Nanobody design against an Erysipelotrichaceae helix-turn-helix protein

The target is a helix-turn-helix type 11 domain-containing protein from an Erysipelotrichaceae bacterium, and the sequence used may be just one domain of it.

Target sequence: MNLIILNRLKKGRENAVKKDELMAITNLKERAVINEIAYLRAVGVPILSNTQEGGYYLPGTKEEAEDYIRSMDSRAKKIFTSSKATKQWLKDNGYYEQQELF

Starting nanobody: QVQLVESGGGLVQAGASLRLSCAASGSLDGILILQMGWYRQAPGKQRELVAAIPPKIGRTNYADSVKGRFTISRDRAKNMVYLQMNSLKPEDTAVYYCNFILFSGGTPSQSWGQGTQVTVSS

A model of the two together, with the target as the first chain:
Amino acid sequence: MNLIILNRLKKGRENAVKKDELMAITNLKERAVINEIAYLRAVGVPILSNTQEGGYYLPGTKEEAEDYIRSMDSRAKKIFTSSKATKQWLKDNGYYEQQELF
Amino acid sequence: QVQLVESGGGLVQAGASLRLSCAASGSLDGILILQMGWYRQAPGKQRELVAAIPPKIGRTNYADSVKGRFTISRDRAKNMVYLQMNSLKPEDTAVYYCNFILFSGGTPSQSWGQGTQVTVSS
Repeated sequence: MNLIILNRLKKGRENAVKKDELMAITNLKERAVINEIAYLRAVGVPILSNTQEGGYYLPGTKEEAEDYIRSMDSRAKKIFTSSKATKQWLKDNGYYEQQELF
Repeated sequence: QVQLVESGGGLVQAGASLRLSCAASGSLDGILILQMGWYRQAPGKQRELVAAIPPKIGRTNYADSVKGRFTISRDRAKNMVYLQMNSLKPEDTAVYYCNFILFSGGTPSQSWGQGTQVTVSS
């Protein structure tokens, strides 16, 4: 577990820590930082991110957490939608059968 | 505050087994456990990680010197962590410490037990 990253994170969007700063203090490459953030989220740390300005932070207000949840829910819906055509292609080409029993 | 209490240490012969237990007490309200583990410290040496286990998702880790002989496990309902130590060797002689990594929405902290002595005679 990388406590260096977790210790640097601050509450509130104004205190977001950029990915480049996390790379510098850990001496990790970009993908390794992203993977460590993903692991911290998986064990339950509520790490928020700003898709437009970038950076990682902890919730400072209810609204920050709710905004992040809405953003992530929207992205999840788009991800599921993007797979529909490929799932349909698999069915159309006879690779999947009897998927409608549930 | 979370308090950790180890038990199960003792004096045993080489080749024997011991099982260490760690109980967490105190309030866990608003506290996330990120990792549970066992460390040990032999006289004149630095404290070293023996084994660590995540509370839900993640990887169990072992020191190379104990792989295949020691097994860490947990009781999710009771916030207990265990260390089964098999095929004990004199070099396993140390004080064994329970450790939790905790998070309450700010800076992470660590909680440590007072330690339990394990002595393995040849």

The site combines helical target residues (Leu3, Leu6, Asn7, Tyr39 and Arg41 to Val43) with loop residues (Met1, Lys11, Gly44 to Pro46, Leu58 and Pro59). Numbering is sequential along each chain, with no antibody scheme. Every structure here is modeled, and every statement about binding is a prediction, not a measurement. Each step mutates the working design, the best one so far, and is compared with it.

Step 1. Following F103L+P108V, the complex is predicted to be less stable. In the starting CDR3, Phe103 rests on target Leu6, Val45 and Leu58, and Pro108 on target Leu3, Leu6 and Asn7. The mutant cannot be placed reliably, so neither mutation can be singled out, and both are dropped.

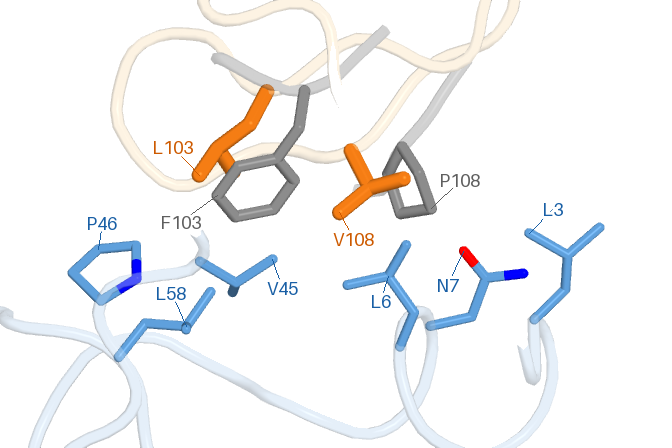
F103L+P108V near target Leu6, Asn7 and Val45, with old side chains gray, new ones orange and target residues blue. In every panel, a dashed line is a polar contact in that particular model; the description keeps to bonds found in a majority of the models.

Step 2. With L32T in place, predicted binding is about the same. In CDR1, Leu32 lies against target Gly44, whereas the smaller threonine only grazes Val43 and Gly44. Binder Leu34 gains those two residues and Phe103 gains target Pro46, but CDR3 loses contacts with target Leu3, Leu6 and Asn7. The changes may cancel, and the working design is unchanged.

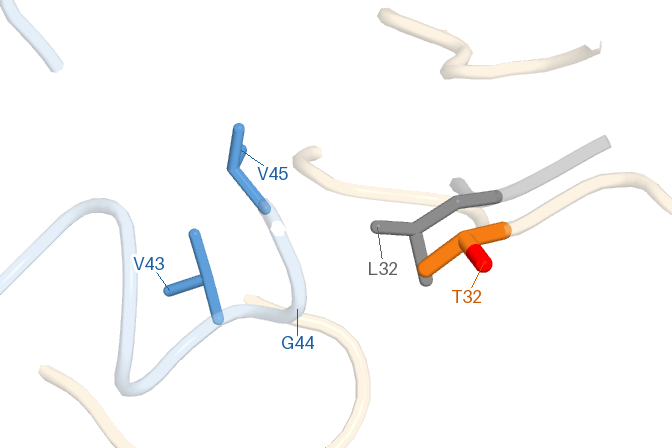
L32T beside target Val43, Gly44 and Val45.

Step 3. With P54L+G105R+P108F, predicted binding weakens sharply. Originally Pro54 in CDR2 skims target Tyr39, Gly105 skims target Lys11 and Leu58, and Pro108 sits on the first helix. All three replacements add bulk, but there is no trustworthy model to show which matters. None is kept.

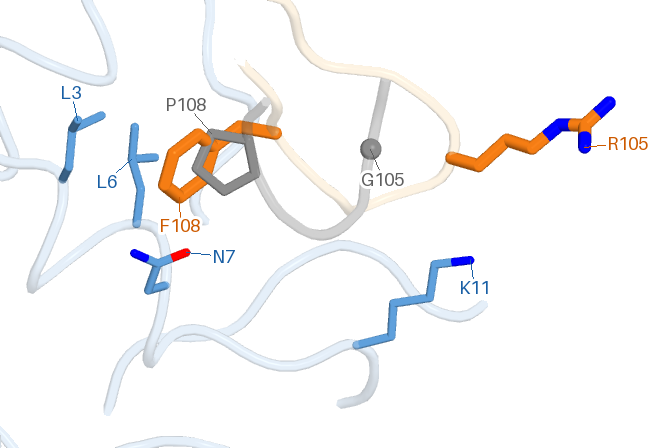
P108F and G105R with target Leu3, Leu6, Asn7 and Lys11.

Step 4. The L34W+R59Y+G106N mutant should bind far less avidly than the working design, and is discarded. Binder Leu34 had been nestled against target Met1 and Val45, while Arg59 brushed target Tyr39 and Gly106 brushed Lys11 and Leu58. No dependable binding mode emerges. Tryptophan may be too large for the leucine's place, though it is not tested alone.

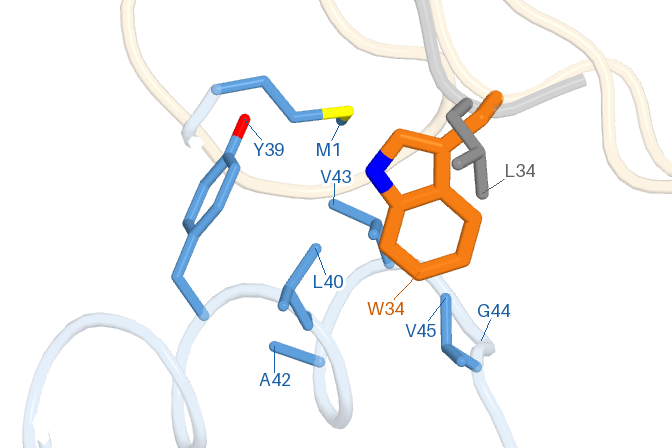
L34W laid onto the earlier design's pose, near target Met1, Val43 and Val45.

Step 5. Following T107H+P108Y, the modeled complex is equally stable. Thr107's slight contact with target Asn7 disappears with histidine, and Tyr108 covers target Leu3, Leu6 and Asn7 as proline did. Position 108 can evidently hold an aromatic ring, so ring size alone is unlikely to explain step 3. The pair is not adopted.

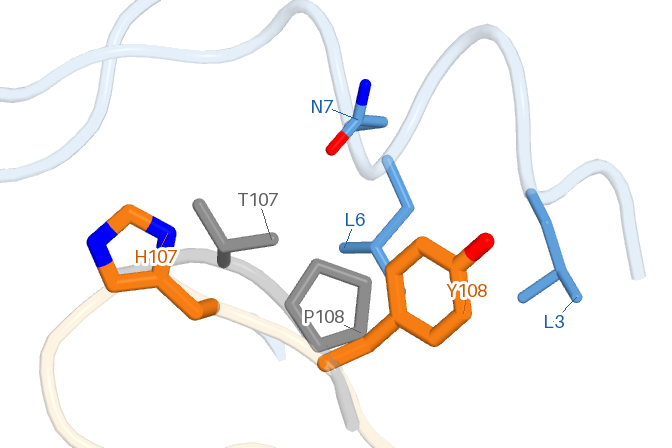
P108Y and T107H with target Leu3, Leu6 and Asn7.

Step 6. With L34Y in place, predicted binding is much weaker. This single mutation replaces the leucine lying against target Met1 and Val45 and leaves the nanobody without a credible pose. Together with step 4, it suggests that this hydrophobic spot cannot accommodate a large aromatic. Leu34 stays.

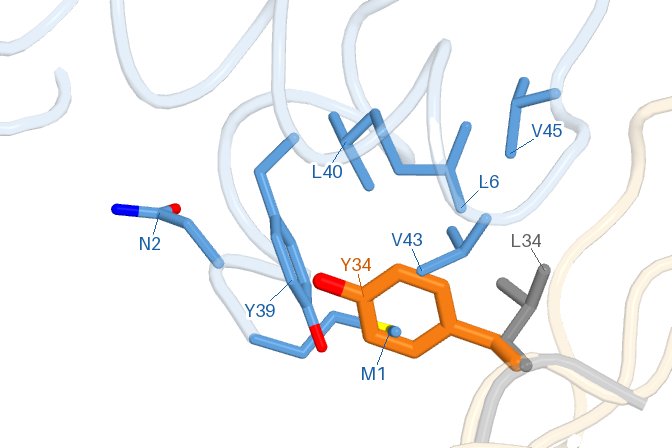
L34Y laid onto the earlier design's pose, near target Met1, Leu6, Val43 and Val45.

Step 7. With P54A+K56R+G106L, predicted binding improves. Ala54 remains peripheral, near target Tyr39 and Val43. Lys56 had no consistent partner, but Arg56 lies across target Val43 and Gly44. Leu106 turns glycine's faint touch into real contact with target Lys11, plausibly along the lysine's hydrocarbon stem. Binder Leu34 also gains target Val43, and Ile57 gains Tyr39 and Ala42. The broader interface probably explains the gain, though the credit cannot be divided. All three mutations enter the working design.

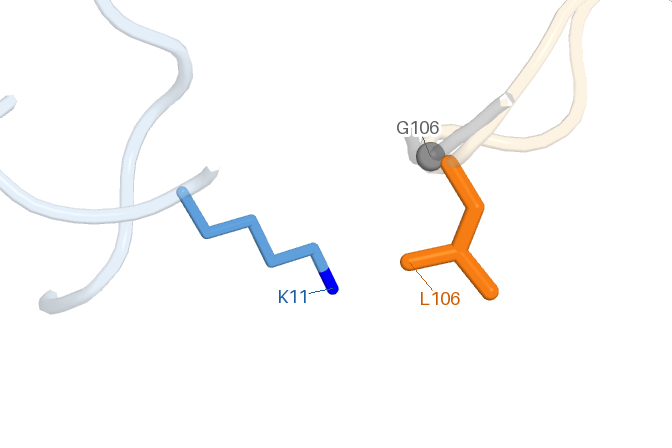
G106L beside target Lys11.

Step 8. The R59Y+Q110Y mutant should bind much as the working design does. Binder Arg59 by now leans on target Tyr39, and tyrosine does the same. Tyr110 sits more fully on target Leu3 than glutamine did, while binder Leu34 loses target Val43. The added rings bring no net benefit and are left out.

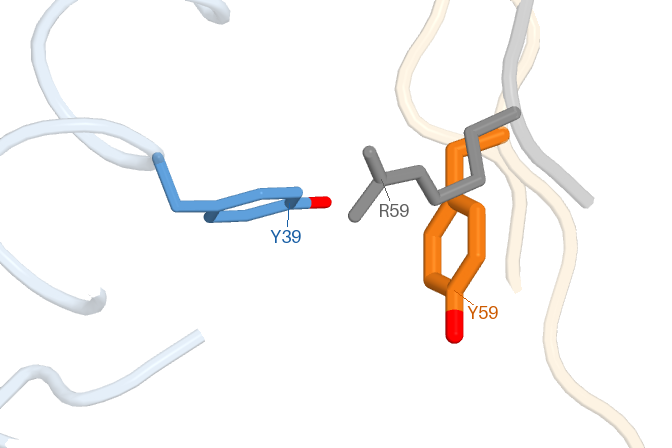
R59Y beside target Tyr39.

Step 9. Following L32T, now on the updated working design, the complex is predicted to be more stable. Threonine again gives up leucine's close contact with target Gly44, and binder Leu34 picks it up. This time the CDR3 losses of step 2 do not appear, which may be why the same mutation helps here. Thr32 is carried forward.

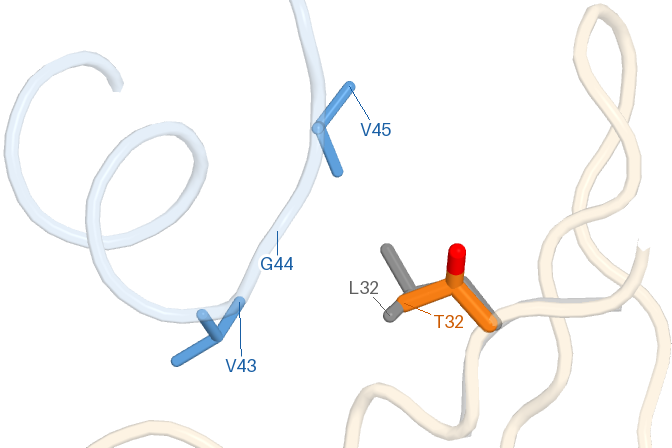
L32T with target Val43, Gly44 and Val45.

Step 10. With I57T in place, predicted binding is weaker. Ile57 in CDR2 spans target Ala42 and Val43, but threonine reaches only Ala42. A shorter, more polar side chain seems a poor match for this nonpolar end of the helix. Ile57 is retained.

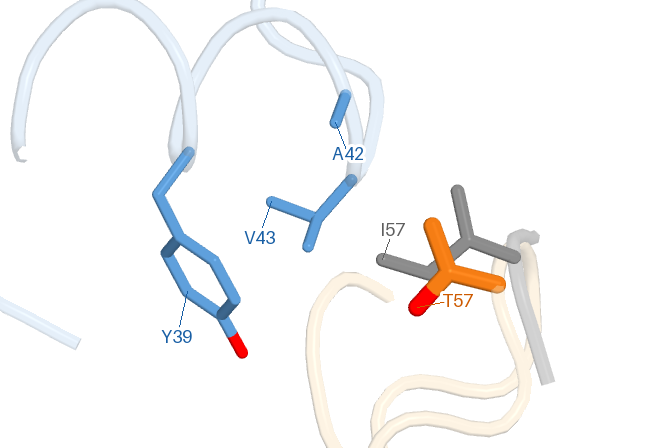
I57T near target Tyr39, Ala42 and Val43.

Step 11. With I57V+F103Y, predicted binding weakens. Valine loses target Val43 just as threonine did, suggesting that reach matters at 57 as well as nonpolar character. Tyr103 keeps phenylalanine's contacts with target Leu6, Val45 and Pro46 but loses Leu58. Either loss could contribute, and both mutations are dropped.

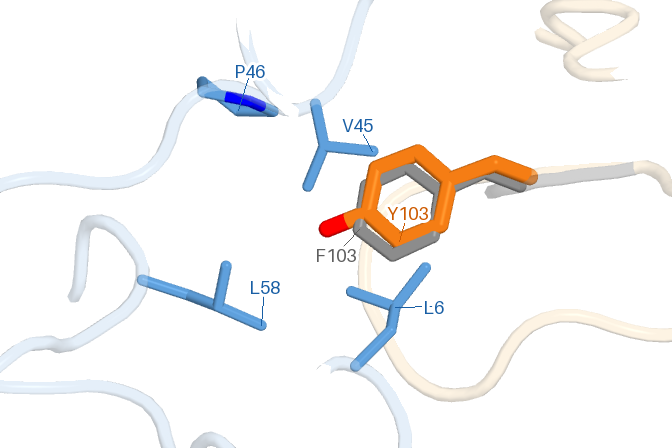
F103Y with target Leu6, Val45, Pro46 and Leu58.

Step 12. The L34N+F103L mutant should bind far less avidly, and is set aside. Asn34 hydrogen-bonds to the backbone of target Val43 and stays against Val43 and Gly44, but gives up Met1 and Val45. Leu103 retains only target Pro46. The nanobody shifts, so that Arg56 leaves target Val43 and Gly44, and Ile101 leaves Met1. Binder Gln35 gains a hydrogen bond to target Tyr39, binder Tyr39 meets target Leu3, and Leu106 reaches target Pro59. These additions apparently cannot replace the lost hydrophobic contact.

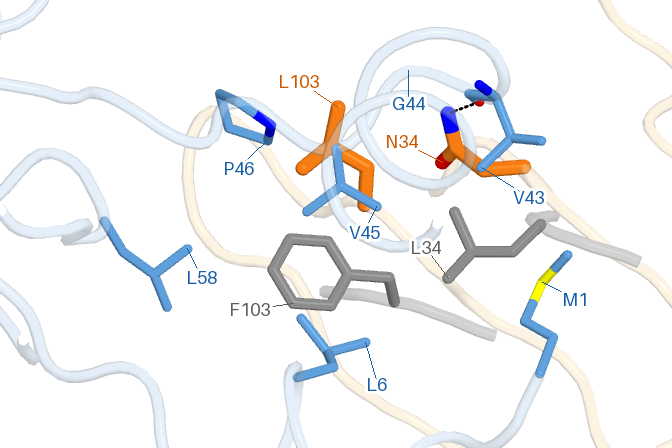
L34N+F103L near target Met1, Leu6, Val43, Val45 and Pro46.

Step 13. Following F103L+G105S, the complex is predicted to be more stable. Phe103 had covered target Leu6, Val45, Pro46 and Leu58, whereas leucine merely skirts Gly44 to Pro46. Ser105 keeps glycine's light touch on target Lys11 but not on Leu58, and Pro108 loses target Leu3. Binder Leu106, however, spreads onto target Pro46, Leu58 and Pro59, perhaps using room the ring has vacated. Both mutations are kept. F103L also appears in steps 1 and 12, so its effect seems to depend on the surrounding sequence.

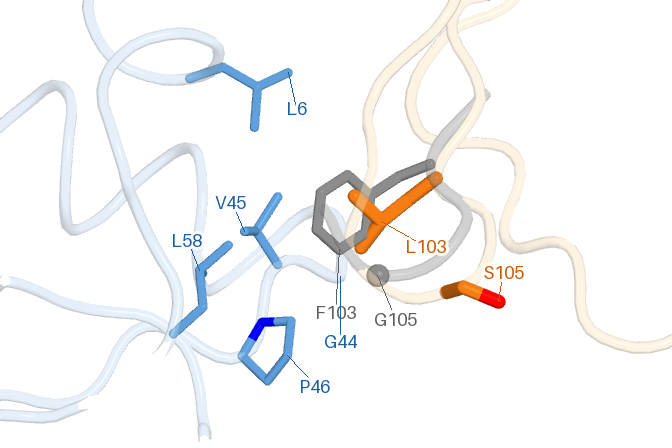
F103L+G105S near target Leu6, Val45, Pro46 and Leu58.

Step 14. With L106Y in place, predicted binding is weaker. Tyrosine keeps target Pro46, Leu58 and Pro59 but loses Lys11. A branched aliphatic side chain appears to bridge these residues better than a flat ring, so Leu106 stays.

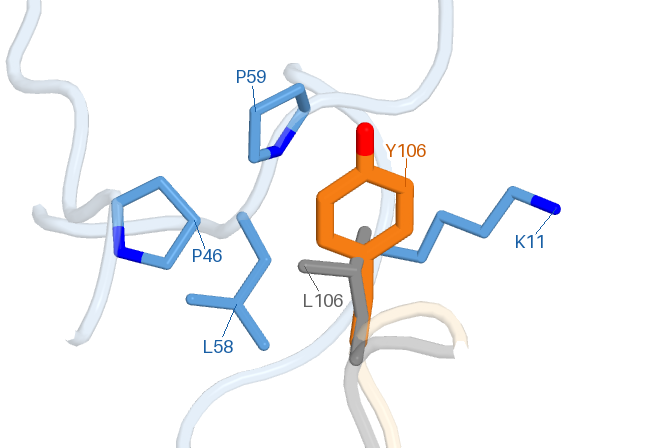
L106Y with target Lys11, Pro46, Leu58 and Pro59.

Step 15. With L34M+I101T, predicted binding weakens. Met34 holds target Met1 and Val43 and reaches Leu6, but abandons Gly44 and Val45. In CDR3, Thr101 meets target Met1 and Leu3 as isoleucine did, with less nonpolar surface to offer. Binder Ile57 also loses target Val43, and Leu106 loses Pro59. The two mutations cannot be judged separately, and neither is kept.

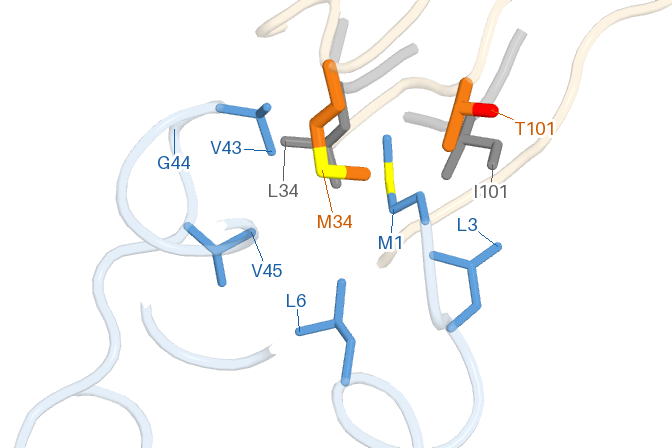
L34M+I101T near target Met1, Leu3, Leu6, Val43 and Val45.

Step 16. The I33L mutant should bind just as the working design does. Both side chains only graze target Val43 from CDR1, so this conservative swap has little to alter. Ile33 remains.

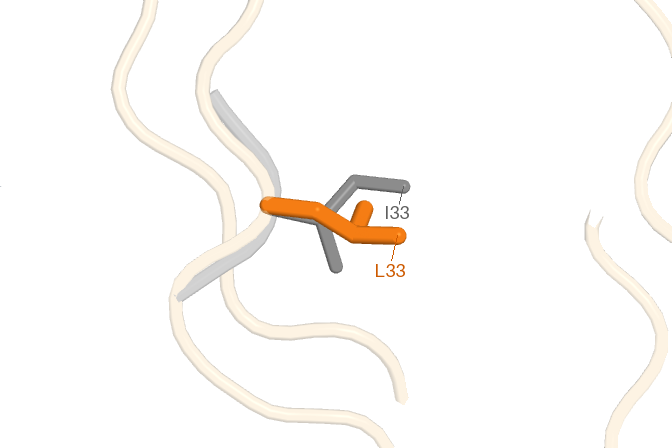
I33L, with no target residue close enough to be drawn.

Step 17. Following S105D, the modeled complex is equally stable. Aspartate could in principle pair with target Lys11, but like serine it makes only glancing contact, and no salt bridge appears. Ser105 remains.

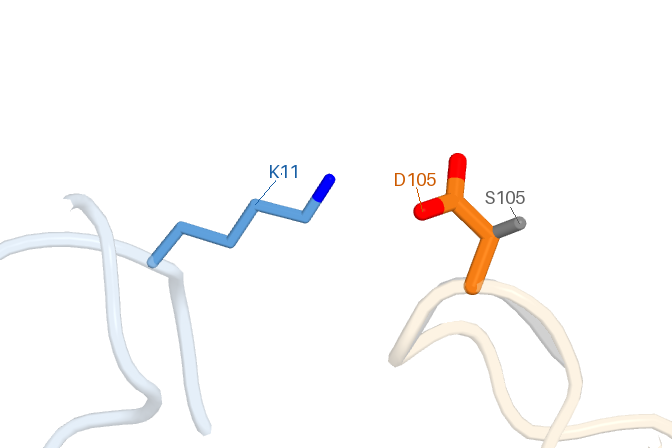
S105D beside target Lys11.

The best design overall comes from step 13 and carries L32T+P54A+K56R+F103L+G105S+G106L. It is predicted to bind far better than the starting nanobody, with moderate confidence in the modeled interface.

Final nanobody: QVQLVESGGGLVQAGASLRLSCAASGSLDGITILQMGWYRQAPGKQRELVAAIAPRIGRTNYADSVKGRFTISRDRAKNMVYLQMNSLKPEDTAVYYCNFILLSSLTPSQSWGQGTQVTVSS

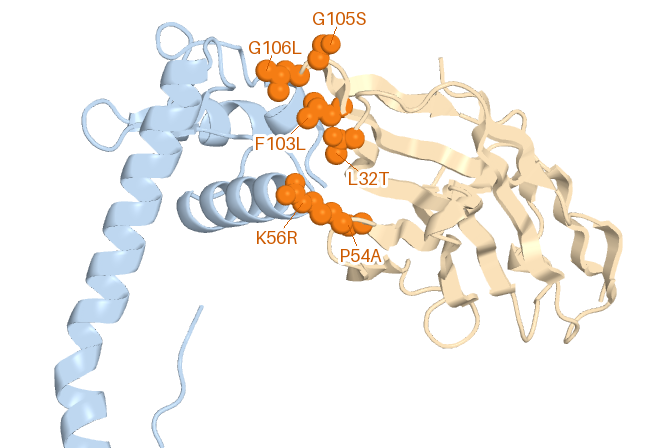
The whole final complex, with the target pale blue, the binder pale orange and side chains that differ from the start as orange spheres.

For this target, the predictions favor a largely hydrophobic interface built from medium-sized aliphatic side chains. Binder position 34 wants leucine against target Met1 and Val43 to Val45. Position 57 wants isoleucine, long enough to span target Ala42 and Val43, and position 106 wants leucine across target Lys11, Pro46, Leu58 and Pro59. Support comes from binder Arg56 on target Val43 and Gly44, Arg59 on Tyr39, Ile101 on Met1 and Leu3, and Pro108 on Leu6 and Asn7. With these in place, threonine at 32 and leucine at 103, paired with Ser105, are favored, probably because they leave room for Leu34 and Leu106.

The predictions argue against aromatics at 34, tyrosine at 106, shorter side chains at 57, and trading hydrophobic contact for hydrogen bonds. Leucine at 33, aspartate at 105 and added tyrosines at 59, 108 and 110 show no predicted benefit in the combinations tried.